# Designing a minibinder for an actinomycete secreted protein

The target is a secreted protein from Actinomycetes, or possibly one domain of it.

Target sequence: MPAGTVSAAGAGTTTAGAVTADDTPPPAVEDFAYPEADRIFKERGIKLKSGDGHILLATCDSRPGLLEVNARGMSTTDPVGHGRFCFQVTGATGRLSLELPSVYGAKGNDYAVRVDMQTGTEAKSFDVQKNKWTPVGETADPQERVFTLLEITATA

Starting binder: NEIVEEMIKIVKEKLKIAKEMRNIVFEKILEGDTEELEKLMRIVQEIIYNLDARLEELEEILEELNQ

Modelled complex:
């Protein structure tokens, strides 16, 4: 992971620009390619595409406050994690674009977390209950369809 | 064809039972979530995944036999 890319994406860089009176909402959230994404996909079977640096893959059980996402059928593609993926969430808001097939549940943290998922051509969003295991995707679908996780958003 | 159809029937019955187990584990999580219940959920979801995979294989075989 390039040190310069990560260090430049810190939350403390928001001191620029007191644009007044004429403000419109910023047209885009800061969005950066996820560092080491190809290596992580090779090792863990999760495609980490881009994000604002506030939702980062972390070792499960390594600290309190991690968001956990559960995917099934990962025995060969995630031999170390067995489909258990954990994320450190920081800042006031966070966004991560990713691709993780067969996600069926999430264990929330103190953030208000939403997961955007897709089955075939149909998209659905699920709200993850704070600090509780929450069914998402197939487990929450009346038709029990398999869903791919495509985006995580978090608000403090 | 008949053997494959019977195998499909058996796998579907096992899949129904596994999904009932998943629902029971979730109801227990709602009553009081624990790390052990979350682990049981991961186990039952892998059982369901494996049964789904076998069902897909058997259905593909049956389709080929019916050509």
């Amino acid at each position: 992971m390039p040190a310069g890319t990560v260090s430049a994406a810190g939350a403390g860089t928001t001191t620029a620009g007191a644009v007044t009176a004429d403000d419109t909402p910023p047209p885009a959230v800061e969005d950066f390619a996820y560092p080491e994404a190809d290596r992580i996909f090779k090792e863990r079977g999760i495609k980490l595409k881009s994000g604002d640096g506030h939702i980062l893959l972390a070792t499960c059980d390594s600290r309190p406050g991690l968001l956990e996402v559960n995917a099934r059928g990962m025995s060969t593609t995630d031999p170390v994690g067995h489909g258990r993926f954990c994320f450190q969430v920081t800042g006031a808001t966070g966004r991560l674009s990713l691709e993780l097939p067969s996600v069926y549940g999430a264990k929330g943290n103190d953030y208000a977390v939403r997961v955007d998922m897709q089955t075939g051509t149909e998209a659905k969003s699920f709200d993850v209950q704070k600090n509780k295991w929450t069914p998402v995707g197939e487990t929450a679908d009346p038709q029990e369809r398999v869903f791919t996780l495509l985006e995580i958003t978090a608000t403090a | 064809n008949e053997i494959v159809e019977e195998m499909i029937k058996i796998v579907k019955e096992k899949l129904k039972i596994a999904k009932e187990m998943r629902n029971i584990v979730f109801e227990k999580i709602l009553e009081g979530d624990t790390e052990e219940l979350e682990k049981l959920m991961r186990i039952v979801q892998e059982i369901i995944y494996n049964l789904d995979a076998r069902l897909e294989e058997l259905e593909e075989i049956l389709e080929e036999l019916n050509q």

Nothing here is measured: all structures and effects on binding are computed predictions.

## 1. Glu46 to Gln

Q: In helix 2 of the binder, Glu46 rests against target Arg72 and hydrogen-bonds to the backbone of Gly73. Would Gln here loosen the grip?

A: Yes, the predicted grip loosens sharply, so the starting design remains the incumbent, the best so far. The variant cannot be placed reliably on the target. Gln has a similar shape, which suggests that the negative charge matters beside this arginine-bearing loop.

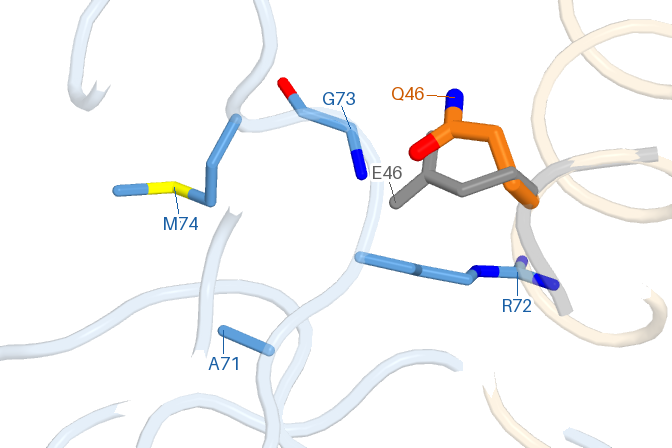
Glu46 to Gln, overlaid on the incumbent's pose near target Ala71 to Met74, with the old side chain gray, the new one orange and target residues blue. In every panel, a dashed line is a polar contact in that particular model; the text goes by what most predictions agree on, which may be fewer bonds.

## 2. Glu46 to Trp

Q: How does Trp at this binder position, facing target Arg72 and Gly73, compare with Glu?

A: It is predicted to underperform badly. The binder shifts, Trp46 meets target His82, and salt bridges to target Glu144 and Lys107 break. Bulk seems no substitute for the carboxylate.

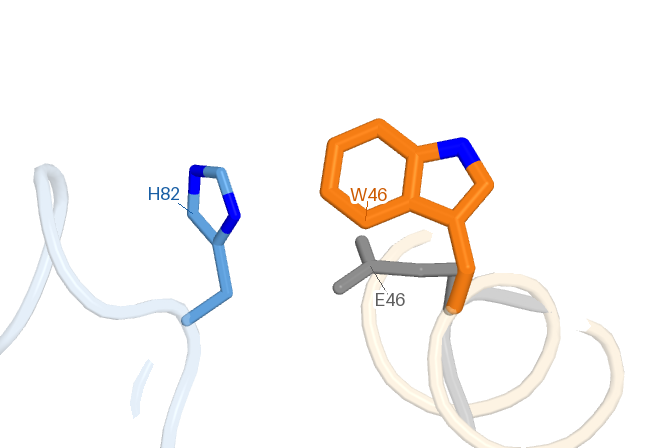
Glu46 to Trp, with target His82.

## 3. Arg42 to Asn

Q: Binder Arg42, in helix 2, forms a salt bridge with target Glu68 and lies against Arg84 despite their like charges. Would Asn strengthen binding?

A: No, modelled binding weakens greatly. The binder adopts a different pose, where Asn42 has no lasting contact. Reaching Glu68 probably takes a long, positive side chain.

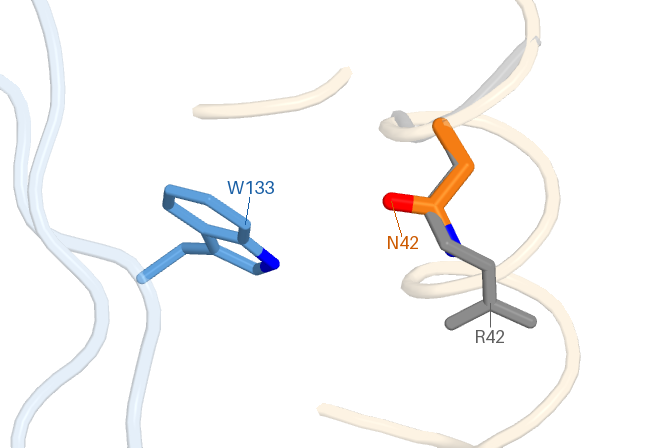
Arg42 to Asn, with target Trp133.

## 4. Glu6 to Ser

Q: Binder Glu6, early in helix 1, makes no consistent contact with the target. What would you expect from Ser?

A: Expect roughly unchanged binding; the incumbent stays. Ser6 is also away from the interface, which likely explains the tolerance.

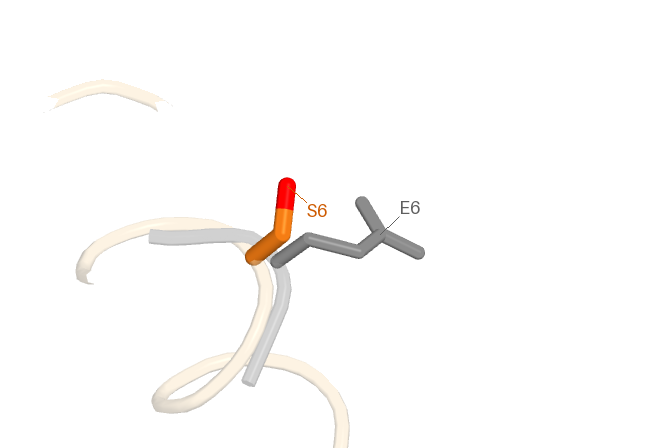
Glu6 to Ser, with no target residue near enough to show.

## 5. Met41 to Ser

Q: Binder Met41, in helix 2, leans on target Trp133. What does Ser do to engagement?

A: Predicted engagement is weaker. Ser41 only grazes target Tyr104, and binder Glu38 also loses contact with Trp133. A small polar side chain probably leaves that broad ring poorly covered.

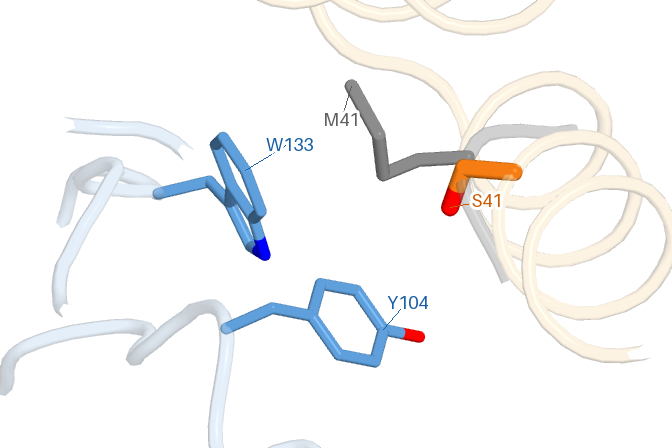
Met41 to Ser, with target Tyr104 and Trp133.

## 6. Ile29 to Met

Q: Binder Ile29, in helix 1, also touches target Trp133. Is Met favourable or unfavourable?

A: Neither; the prediction looks neutral, and Ile stays. Met29 keeps the contact, so either hydrophobic shape appears to serve.

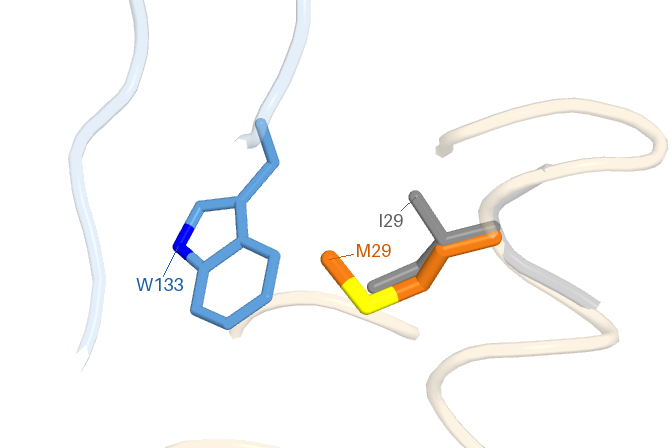
Ile29 to Met, with target Trp133.

## 7. Glu38 to Val

Q: Binder Glu38, in helix 2, forms a salt bridge with target Lys107 and touches Trp133, but sits near the like charge of Glu68. Would Val cost it grip?

A: Yes, the modelled grip loosens. Val38 still touches Trp133 but gives up both the attraction to Lys107 and the repulsion from Glu68. The contacts alone do not settle why that trade loses.

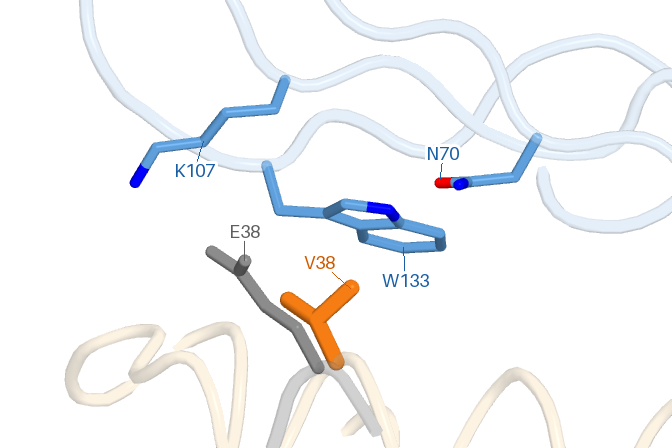
Glu38 to Val, with target Asn70, Lys107 and Trp133.

## 8. Glu38 to Lys

Q: How does reversing the binder's charge here, between target Lys107 and Glu68, compare with the incumbent?

A: It probably matches the incumbent, which stays. Lys38 keeps the Trp133 contact, yet the binder shifts and loses its salt bridges to target Glu144 and Lys107. The contacts do not explain the tie, though it suggests that a negative charge here is dispensable.

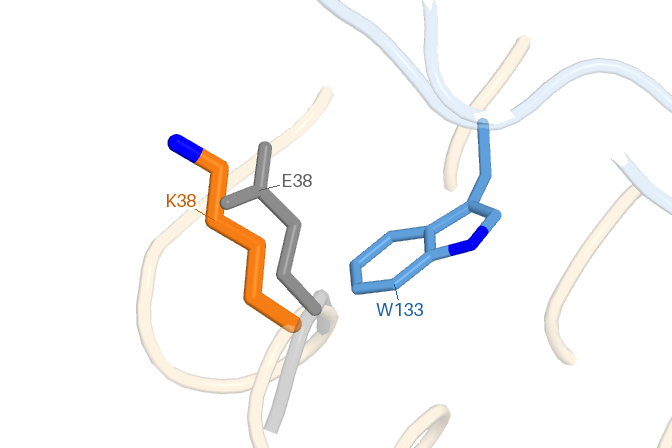
Glu38 to Lys, with target Trp133.

## 9. Met41 to Tyr

Q: If the binder carried Tyr where Met41 meets target Trp133, would it bind more strongly?

A: No, it is predicted to weaken. Tyr41 reaches both Tyr104 and Trp133 on the target, but binder Asp33 loses target Lys107 and binder Tyr49 loses target Arg72. The rigid ring may disturb a fit that flexible Met allows.

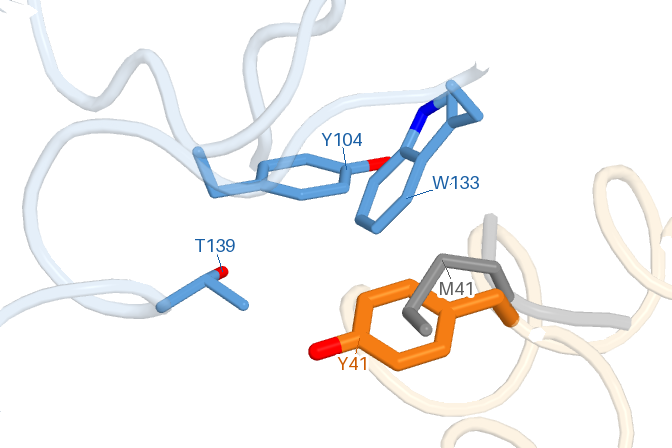
Met41 to Tyr, with target Tyr104, Trp133 and Thr139.

## 10. Phe26 to Gln

Q: Binder Phe26, in helix 1, sits against target Trp133 and Pro135. What would you expect from Gln?

A: Expect stronger binding, probably; this variant becomes the incumbent. Gln26 gives up Trp133, keeps Pro135 and hydrogen-bonds to the backbone of target Thr139, while binder Gln45 loses its own bond to that residue. An amide may suit this spot because it can both pack and satisfy a polar backbone group.

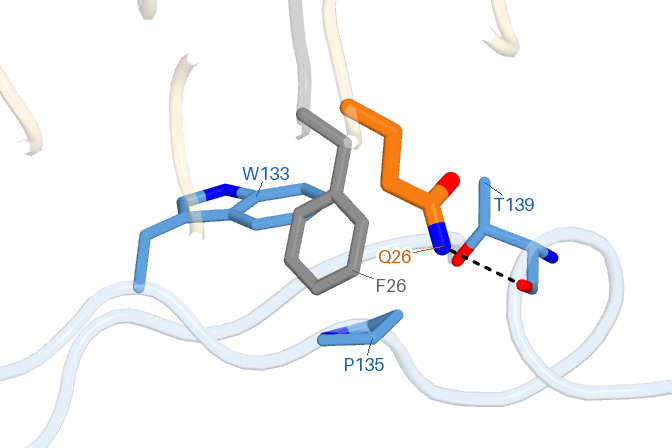
Phe26 to Gln, with target Trp133, Pro135 and Thr139.

## 11. Arg22 to Gln

Q: In the Gln26 incumbent, Arg22 of helix 1 forms salt bridges with target Glu138 and Glu144, close to the positive Arg72. What does Gln do to engagement?

A: Computed engagement is much weaker. Gln22 hydrogen-bonds to target Arg72 and touches Tyr104, but the binder shifts, and its Lys19 loses target Glu144 while Gln26 loses its bond to target Thr139. The positive charge probably anchors helix 1 at this acidic patch.

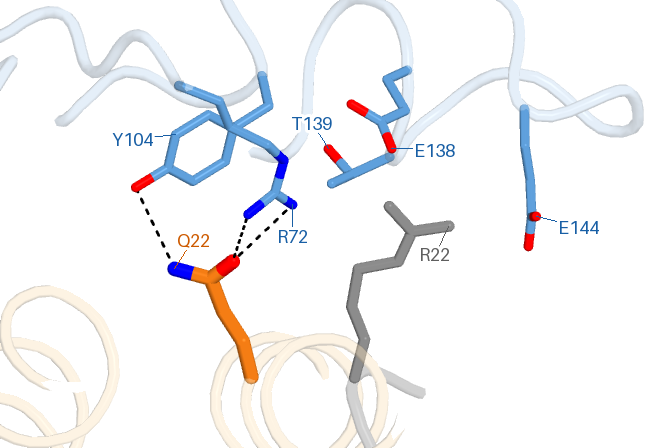
Arg22 to Gln, with target Arg72, Tyr104, Glu138, Thr139 and Glu144.

## 12. Glu38 to Ser

Q: Binder Glu38 now lies against target Lys107 and Trp133, keeping its salt bridge. Is Ser favourable or unfavourable?

A: Unfavourable, by prediction. Ser38 just brushes Lys107, and neither it nor binder Met41 holds Trp133. Ser may be too small to support packing around that ring.

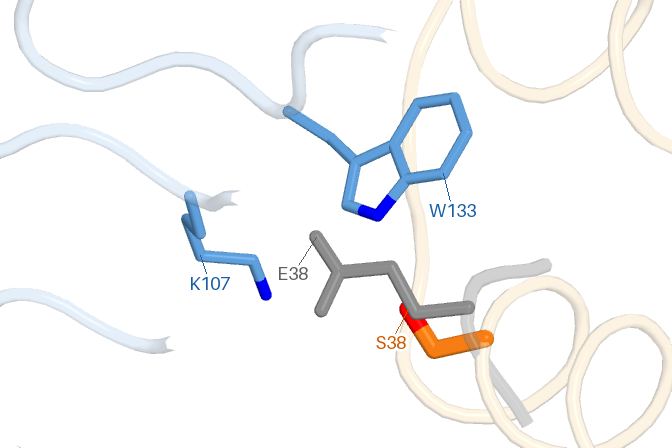
Glu38 to Ser, with target Lys107 and Trp133.

## 13. Glu38 to Asn

Q: Would the binder lose grip with Asn in place of Glu38, beside target Lys107 and Trp133?

A: Yes, the predicted loss is large. Asn38 holds no lasting contact, and binder Glu46 and Tyr49 stop packing against target Arg72. Asn also tends to be a poor helix former, which may contribute.

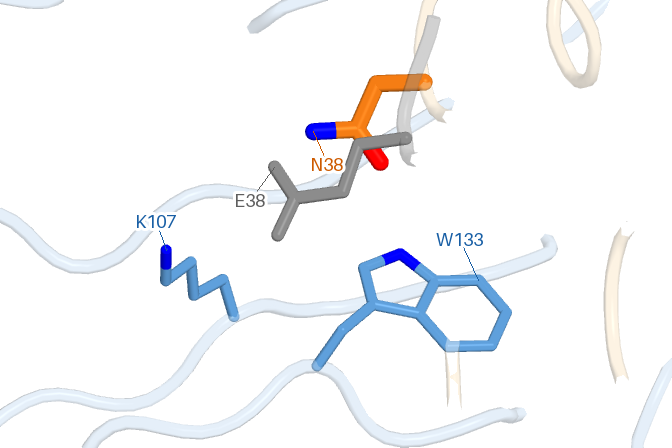
Glu38 to Asn, with target Lys107 and Trp133.

## 14. Glu38 to Thr

Q: How does Thr compare with binder Glu38 at the same Lys107 and Trp133 site on the target?

A: It probably matches the incumbent, so Glu stays. Thr38 touches Trp133, and binder Asp33, in the loop, gains packing and a backbone hydrogen bond with that residue. Touching Trp133 seems helpful but insufficient, since similarly shaped Val did so and lost ground, albeit in the starting design.

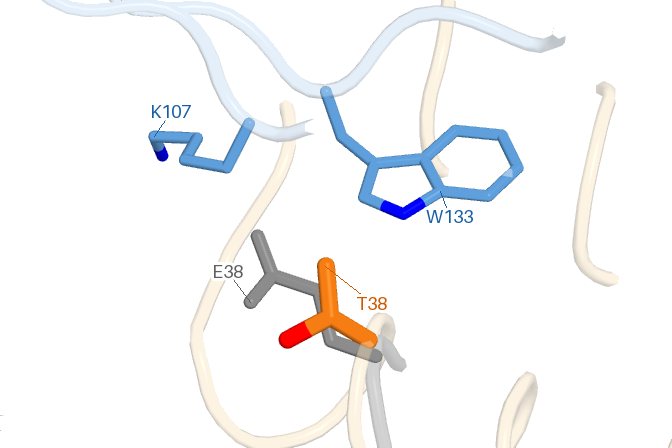
Glu38 to Thr, with target Lys107 and Trp133.

## 15. Tyr49 to Phe

Q: Binder Tyr49, in helix 2, lies over target Arg72 and Gly73. Would Phe bind more strongly?

A: No, predicted binding stays about the same, and Tyr is kept. Phe49 touches only Gly73, so the hydroxyl appears to add little.

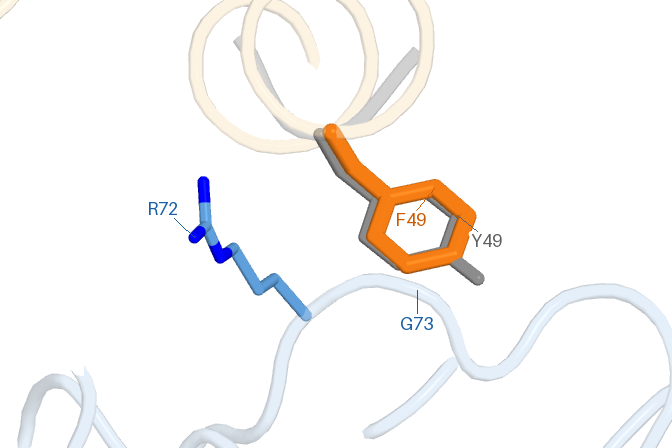
Tyr49 to Phe, with target Arg72 and Gly73.

## 16. Gln45 to Met

Q: Binder Gln45, in helix 2, contacts target Arg72 and Tyr104. What would you expect from Met?

A: Expect stronger binding, probably; this is the new incumbent. Met45 keeps both contacts and adds target Glu138 and Thr139, although binder Arg22 loses its salt bridge to Glu138. With Gln45 no longer hydrogen-bonding to Thr139, a flexible nonpolar chain plausibly fills this space better.

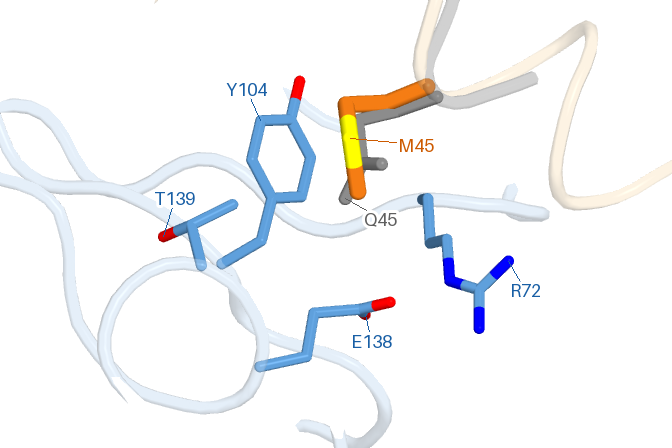
Gln45 to Met, with target Arg72, Tyr104, Glu138 and Thr139.

## 17. Met45 to Leu

Q: Binder Met45 spans target Arg72, Tyr104, Glu138 and Thr139. What does Leu do to engagement?

A: Predicted engagement is far weaker. The binder shifts, leaving Leu45 against target Tyr104 and Trp133, and the bonds to target Glu144 and the Thr139 backbone disappear. Leu is hydrophobic too, so its shorter, branched shape is the likely problem.

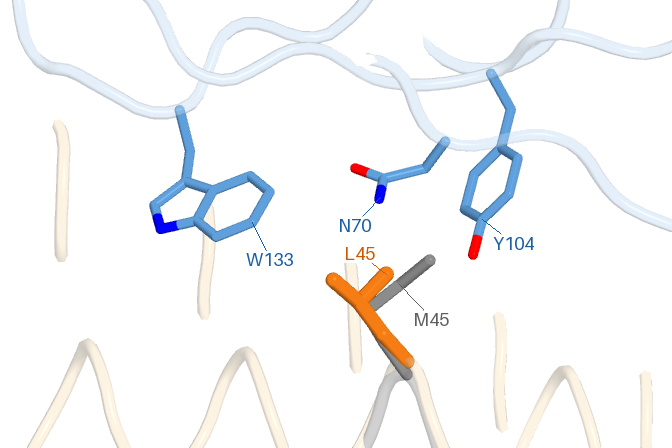
Met45 to Leu, with target Asn70, Tyr104 and Trp133.

## What this target wants

The best design carries two swaps, Phe26 to Gln and Gln45 to Met. It is predicted to bind far better than the starting design, with a confidently modelled interface.

Final binder: NEIVEEMIKIVKEKLKIAKEMRNIVQEKILEGDTEELEKLMRIVMEIIYNLDARLEELEEILEELNQ

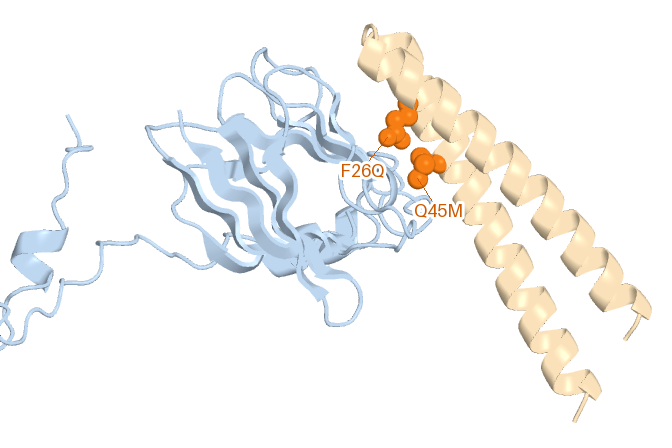
The final complex, with the target pale blue, the binder pale orange and the swapped side chains as orange spheres.

The predictions favor three charged anchors on the binder: Arg22 for target Glu144, Arg42 for target Glu68, and Glu46 for the target's Arg72 and Gly73 loop. Binder Lys19, Asp33 and Asp52 add salt bridges to target Glu144, Lys107 and Arg72 respectively, though none is varied here.

Between the anchors, they favor flexible side chains that fit: Met45 among target Arg72, Tyr104, Glu138 and Thr139, Met41 on target Trp133, and Gln26 as a partner for the target's Thr139 backbone. There is more latitude at binder position 29 (Ile or Met), position 49 (Tyr or Phe) and position 6, away from the interface. Position 38 accepts Glu, Thr or, with a shifted pose, Lys.

The predictions argue against neutralizing the anchors, against Ser or Tyr at binder position 41, against Val, Ser or especially Asn at 38, and against Leu at 45.